# Fitting a minibinder to SinR

A phenylalanine on a target helix, flanked by leucine and proline, marks this site on the HTH-type transcriptional regulator SinR from Eubacteriales. The binder is a helical miniprotein of 91 residues. All structures and binding effects here are computed, not measured.

Target: MGNYTRYYNIIGENIAYYRKKKHLTQEGLALKANISRVHISHIEAKNVHKAPSLDILFRLCDILDIEPYQLFKEREDM

Starting binder: SELFRRIVELLVRIAQGRREALRELFEALAELREKYPEEVLEALDRAMIKIFVILAEMKEKGEEVTEEEIEEYVRMLEEAKEEAKRELAAQ

The predicted pose of the binder on its target:
Amino acid sequence: MGNYTRYYNIIGENIAYYRKKKHLTQEGLALKANISRVHISHIEAKNVHKAPSLDILFRLCDILDIEPYQLFKEREDM
Amino acid sequence: SELFRRIVELLVRIAQGRREALRELFEALAELREKYPEEVLEALDRAMIKIFVILAEMKEKGEEVTEEEIEEYVRMLEEAKEEAKRELAAQ
């Protein structure tokens, strides 16, 4: 049960990391994904209790040019 | 269900880096959204994320996914659906 929050935090931190590597703001990413900036902010936030939709997460991977498994990978600098 | 099995098989391919499966997954997820109310879809999203975490860890370790594991993941989706339906009916 608590594992869901941990993975949501990992996903959000990875999205922020790869977004910044692409020099995109949250608004820039949101525009490319055709969702709101607030939605991106919620996905990237810590301690989120609601699961992000998997299709949105994988669409973000396409935009960020990463493999989906990379979103779930714990990085050393976390 | 056959849709759940298709989704699990696509998740396996995607976890292994087969990005061409993404379009097929998006189509399967669209079918899923047509079949179930939001409460069930939220439970299925939680289950699919859990399944994908397991698959991503297996890929990192170089482990292969067996047919029995695929069947177990399909059962996880069926259980998530049935539990969500019971909770919805209790409202």

Replacements always refer to the binder. Each design is built on, and compared with, the current lead, initially the starting binder.

## Design 1

Problem: What does L25N+D45E do?

Solution: It ranks far lower, with no reliable pose. Binder L25 in helix 2 originally touches target F58, while D45 in helix 3 hydrogen-bonds to target L54's backbone. Either replacement could be responsible.

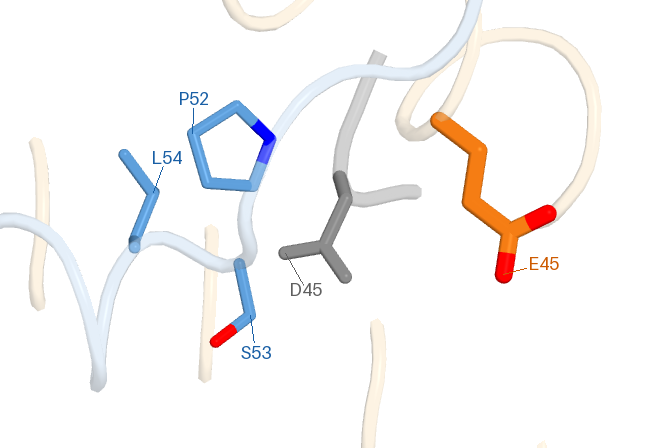
D45E near target P52, S53 and L54, with the old side chain gray, the new orange and target residues blue. Only one of the repeated predictions is pictured each time, with dashes for its possible hydrogen bonds; the description keeps to bonds found in a majority of the models.

## Design 2

Problem: How does L25E+D45N+V53T+K59A fare?

Solution: It ranks about level and is not kept. Binder E25 still touches target F58, and N45 adds a hydrogen bond to target P52's backbone. Lost contacts with target F72 and Y69, at positions 53 and 59, may offset that.

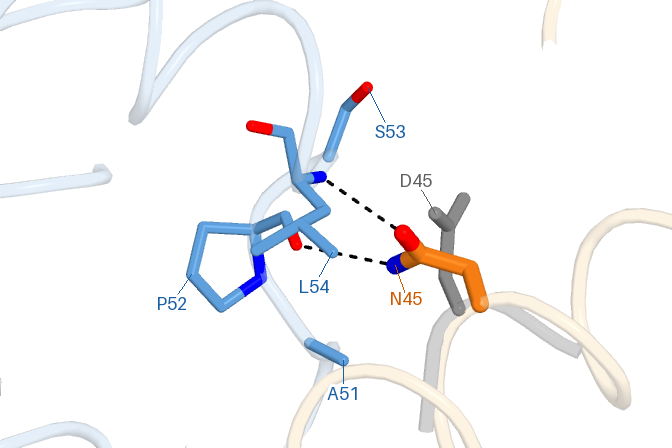
D45N beside target A51, P52, S53 and L54.

## Design 3

Problem: What follows from G17V+R19F+E42H+K59R?

Solution: Binding is predicted to be severely impaired, and no dependable pose emerges. Possible causes include stiffening a loop glycine and removing salt bridges from binder R19 to target D62 and D65, and from E42 to target K50.

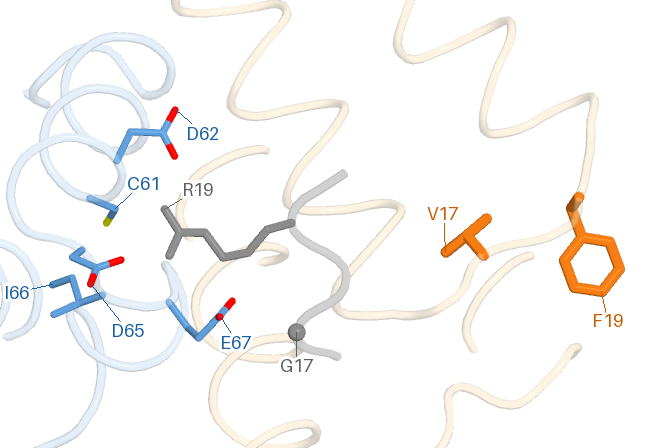
R19F+G17V overlaid on the earlier pose, near target D62, D65 and E67.

## Design 4

Problem: How does L11F+R33Y compare?

Solution: It ranks much lower. Binder position 11, in helix 1, moves from target F58 to L54. Tyrosine touches target D55 but, being uncharged, cannot reproduce arginine's salt bridge; the hydrogen bond to target S53 also goes.

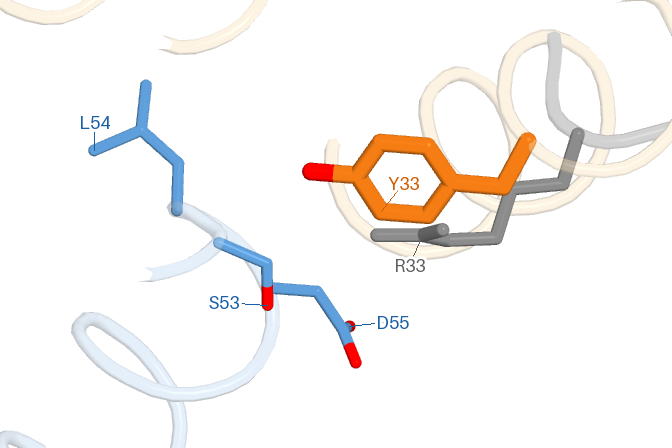
R33Y beside target S53, L54 and D55.

## Design 5

Problem: What happens with I14F+A15I in helix 1?

Solution: The pair is predicted to impair binding greatly. Binder F14 keeps isoleucine's partners, target F58 and P68, while I15 makes no lasting contact. Binder D45 loses its backbone hydrogen bond, suggesting that added bulk disturbs the fit.

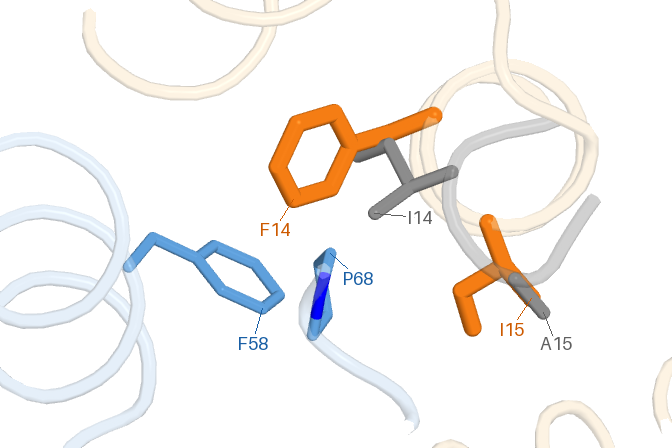
I14F+A15I near target F58 and P68.

## Design 6

Problem: Where does L11R+L25Y+F26W+I49M rank?

Solution: Far lower, without a trustworthy pose. The original residues form greasy contacts with target F58 or, for binder I49, target Y8 and P52. Added charge and bulk may both disrupt them.

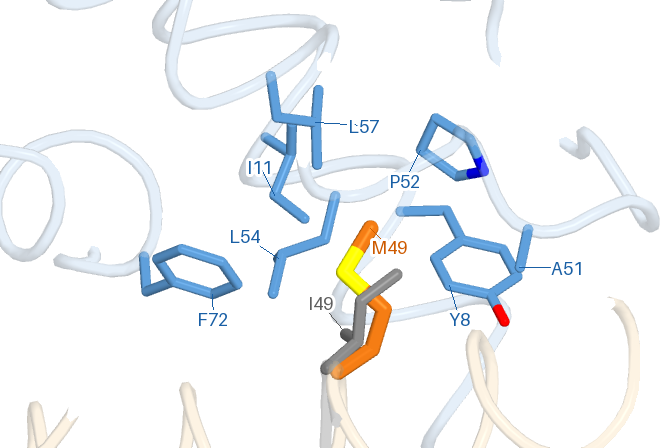
I49M overlaid on the earlier pose, near target Y8, P52 and L54.

## Design 7

Problem: What does L22W+A56S change?

Solution: It ranks lower. Binder position 22 leaves target F58 for C61, D62 and P68, perhaps because tryptophan outgrows leucine's space. Position 56 only grazes target Y69, before and after.

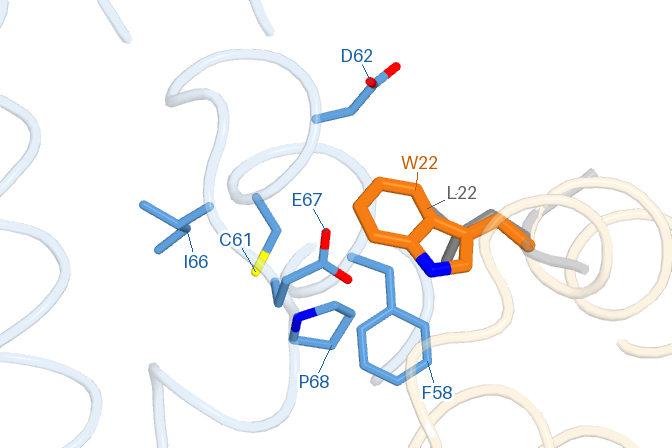
L22W among target F58, C61, D62 and P68.

## Design 8

Problem: How does F26N+R33L+I49Y+K59M perform?

Solution: Predicted binding is heavily impaired. Binder Y49 reaches further, to target L54, L57 and F72, but N26 abandons target F58, L33 loses the bridge to target D55, and M59 leaves target Y69. Those losses probably dominate.

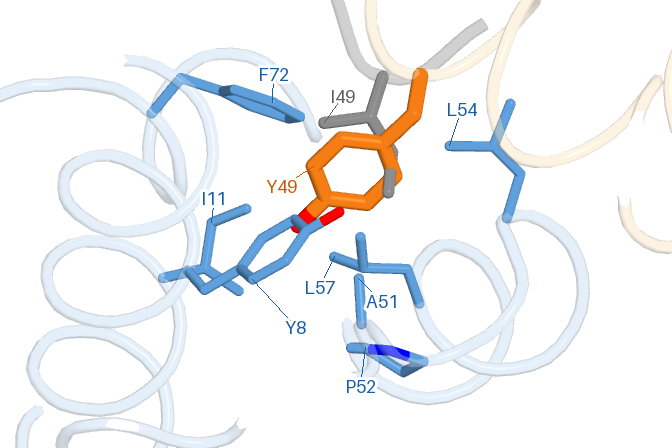
I49Y among target Y8, A51, L54, L57 and F72.

## Design 9

Problem: What comes of L22I+V53W?

Solution: The design ranks far lower and finds no convincing pose. Tryptophan may crowd valine's place against target Y7 and F72, though isoleucine's branching could also upset contact with target F58.

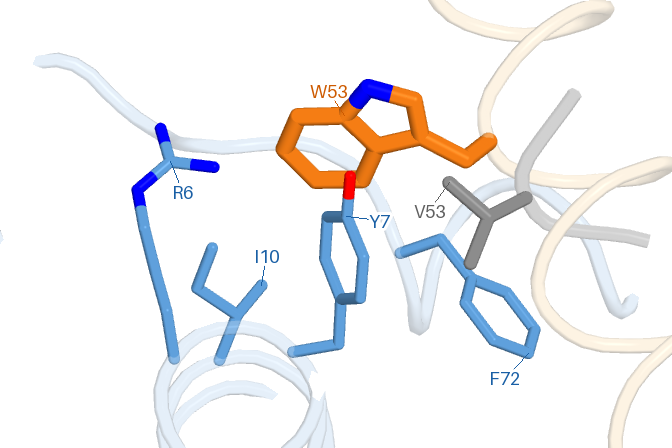
V53W near target Y7 and F72.

## Design 10

Problem: What is the effect of F26Y+R46F?

Solution: A large impairment of binding is predicted. Binder Y26 gains hydrogen bonds to target D62 and the R59 backbone, while position 46 swings from target A51 to Y4 and Y8. Binder D45 and I49 lose contacts with the target's P52–L54 stretch, which may matter more.

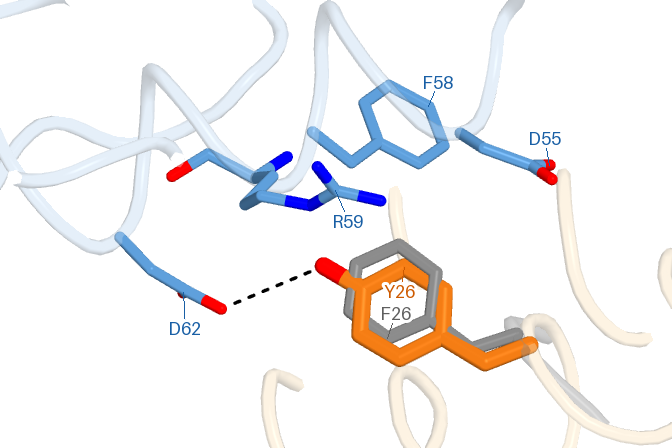
F26Y beside target D55, F58, R59 and D62.

## Design 11

Problem: How about L22M+R46L?

Solution: It ranks much lower, its pose unresolved. Binder L22 and R46 originally meet target F58 and A51; which replacement hurts is unclear.

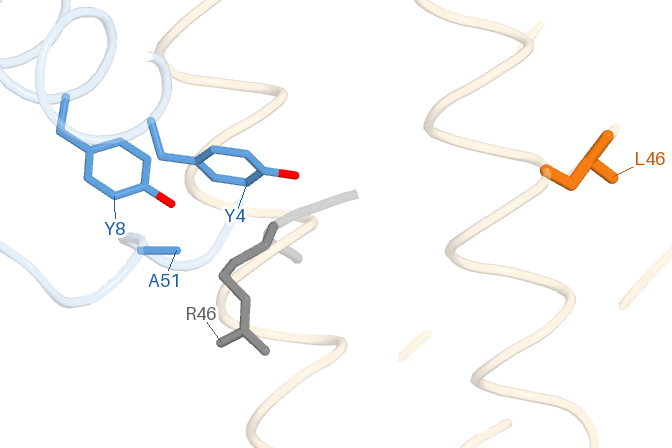
R46L overlaid on the earlier pose, near target Y4, Y8 and A51.

## Design 12

Problem: What does F26R+E42S+R46M+F52I bring?

Solution: A far lower ranking. Binder R26 trades target F58 for a salt bridge with D62, S42 releases target K50, and M46 moves to target Y4. The smaller I52 gains target L54 but loses P68 and Y69. The new bridge apparently cannot repay these losses.

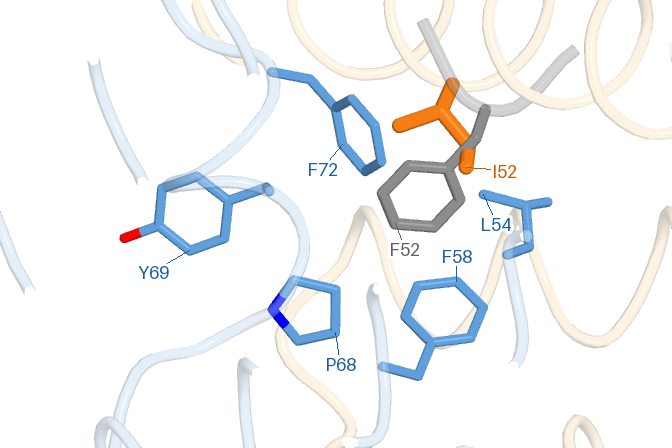
F52I among target L54, F58, P68, Y69 and F72.

## Design 13

Problem: How does L25F+F26Y+K50R+K59R fare?

Solution: It is predicted to improve binding and becomes the current lead. Binder F25's broader ring covers target L54 as well as F58, while Y26 retains target D55 and F58. The binder's new arginines add polar links: R50 hydrogen-bonds to target Y4, and R59 bridges to target E67. No replacement earns sole credit, but F26Y and K59R, both seen in lower-ranked designs, are evidently acceptable in this company.

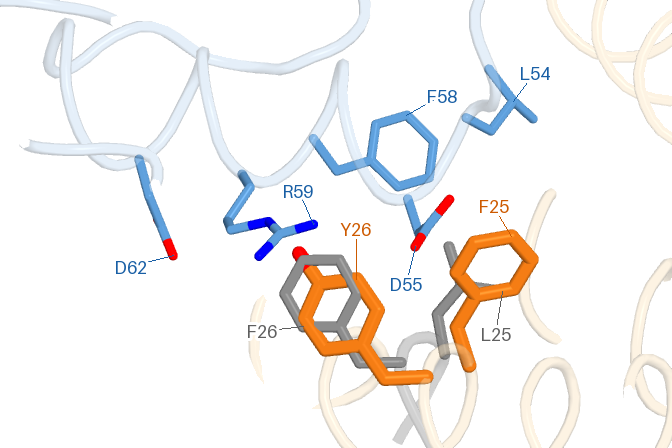
F26Y+L25F beside target L54, D55 and F58.

## Design 14

Problem: What happens with L11F+R33T?

Solution: It ranks far lower, lacking a credible pose. As in design 4, the binder's leucine against target F58 and its salt bridge to target D55 go together, so their importance cannot be separated.

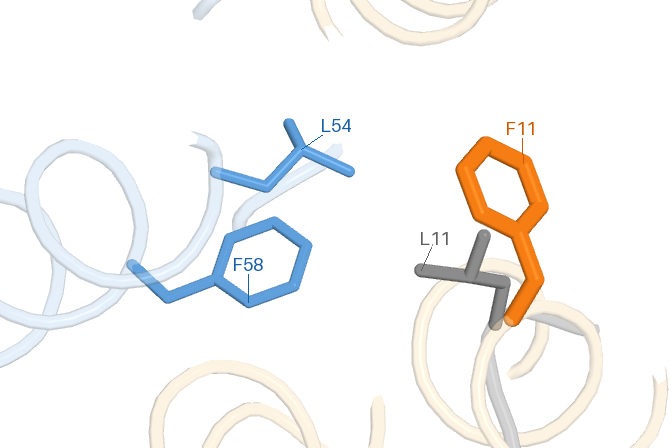
L11F overlaid on the earlier pose, near target L54 and F58.

## Design 15

Problem: What does L41A+E42W do in helix 3?

Solution: It ranks higher and becomes the current lead. Neither position previously holds a lasting contact; now binder W42 rests against target S53. Binder D45 and R46 gain hydrogen bonds to the target's L54 and A51 backbone. Tryptophan may steady this edge, although A41 could help indirectly.

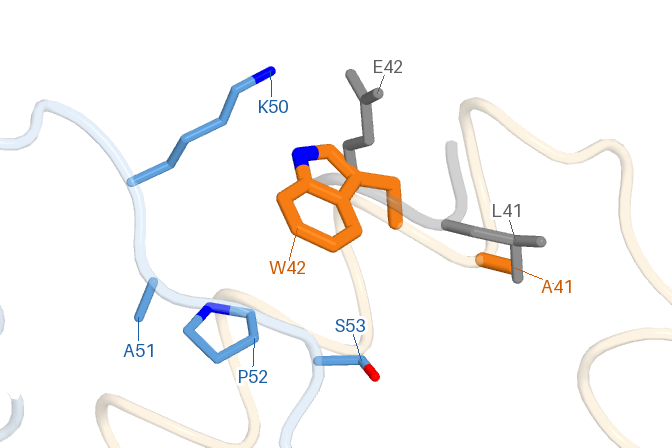
E42W+L41A near target K50, A51, P52 and S53.

## Design 16

Problem: How does L11M+I14W compare?

Solution: It is predicted to impair binding. Binder W14 keeps target F58 and P68, but the pose moves, and binder positions 11 and 22 both lose target F58. The large ring may displace its neighbours.

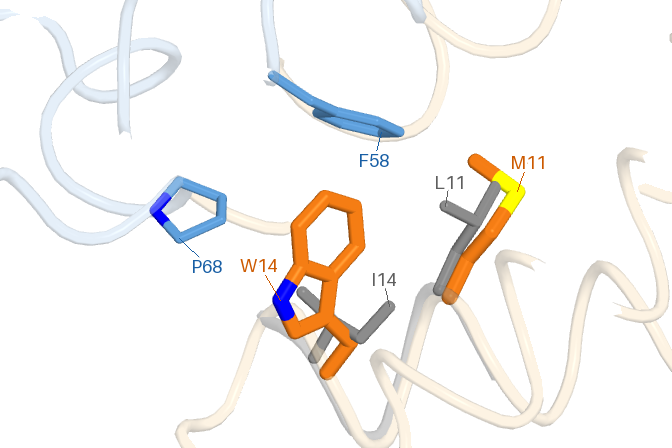
I14W+L11M near target F58 and P68, with the old binder overlaid on the new pose.

## Design 17

Problem: What follows from F52L+E60Q?

Solution: Predicted binding is essentially unchanged, so the current lead stays. Binder L52 keeps target F58 and F72, exchanging P68 for L54. Binder Q60 adds target Y69 and a hydrogen bond to target E74's backbone, perhaps balancing contacts lost by binder L11, L29 and W42.

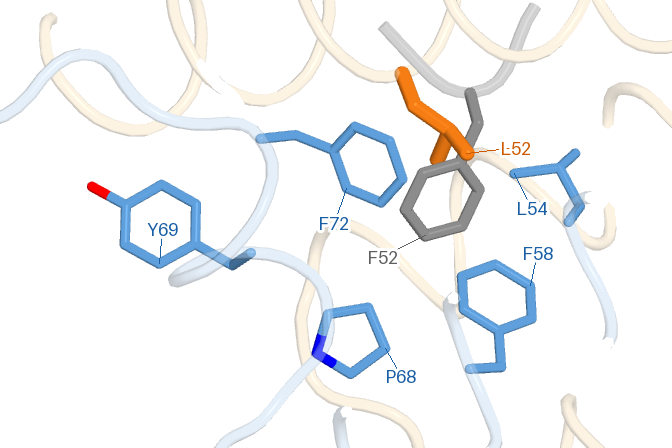
F52L among target L54, F58, P68 and F72.

## Design 18

Problem: Where does A15K+D45M rank?

Solution: Far lower, with no settled pose. Methionine cannot reproduce aspartate's hydrogen bond to target L54's backbone, a plausible cause, though lysine near target Y69 may contribute.

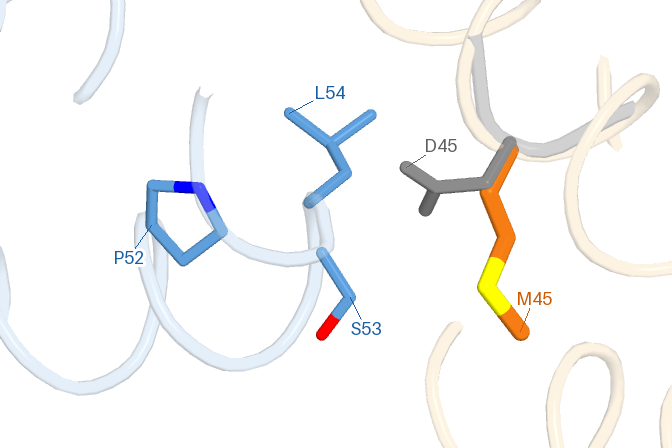
D45M overlaid on the earlier pose, near target P52, S53 and L54.

## Design 19

Problem: What does D45N+V53A change?

Solution: It is predicted to improve binding and is kept. Binder D45 sits near the like charge of target D55; neutral asparagine removes that and hydrogen-bonds to the backbone of target P52 and L54. Binder A53 retains target Y7 and F72, and I49 gains target P52 and F72. Either replacement may help, as D45N also appears in the level-ranked design 2.

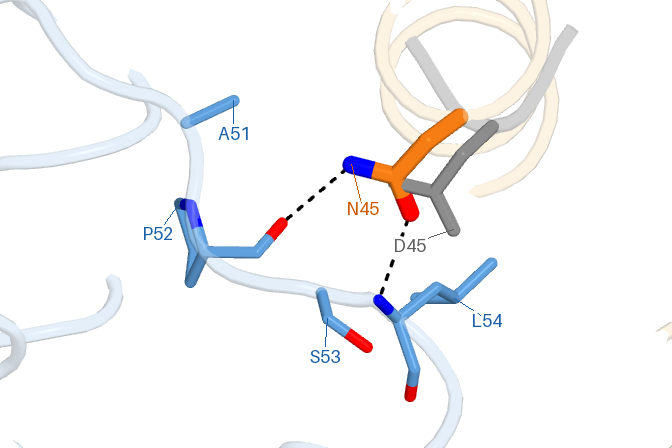
D45N beside target A51, P52, S53 and L54.

## What the target wants

Design 19 is the overall best, ranking far higher than the start, with a confidently predicted interface. It carries L25F+F26Y+L41A+E42W+D45N+K50R+A53 in place of V53, together with K59R.

Final binder: SELFRRIVELLVRIAQGRREALREFYEALAELREKYPEEVAWALNRAMIRIFAILAEMREKGEEVTEEEIEEYVRMLEEAKEEAKRELAAQ

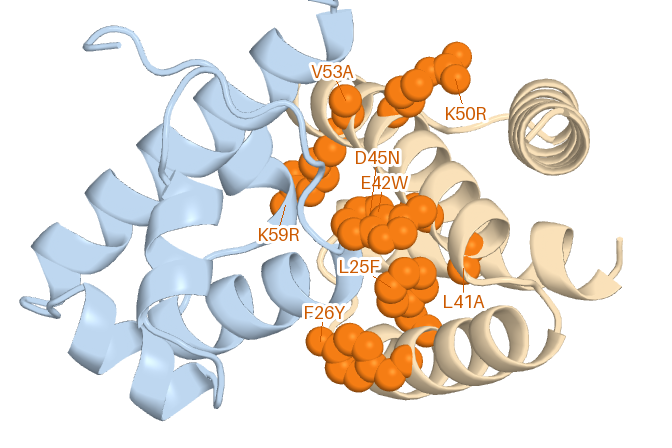
The final complex, target pale blue and binder pale orange, with side chains that differ from the start as orange spheres.

The predictions favor a hydrophobic collar around target F58: aliphatic binder L11, I14 and L22, rings at 25 and 26, and phenylalanine or perhaps leucine at 52. Binder I49 and a small residue at 53 cover target Y8, Y7 and F72.

Along target K50–D55, they favor tryptophan at binder position 42, a short, neutral hydrogen-bonding side chain at 45, and arginines at 33 and 46. At the rim, binder R50, R59 and E60 complement target Y4, E67 and K73.

They disfavor large rings at binder positions 11, 14, 22 and 53, longer side chains at 45, and losing R33, R46 or the ring at 26. Because replacements always come in groups, each preference remains an inference.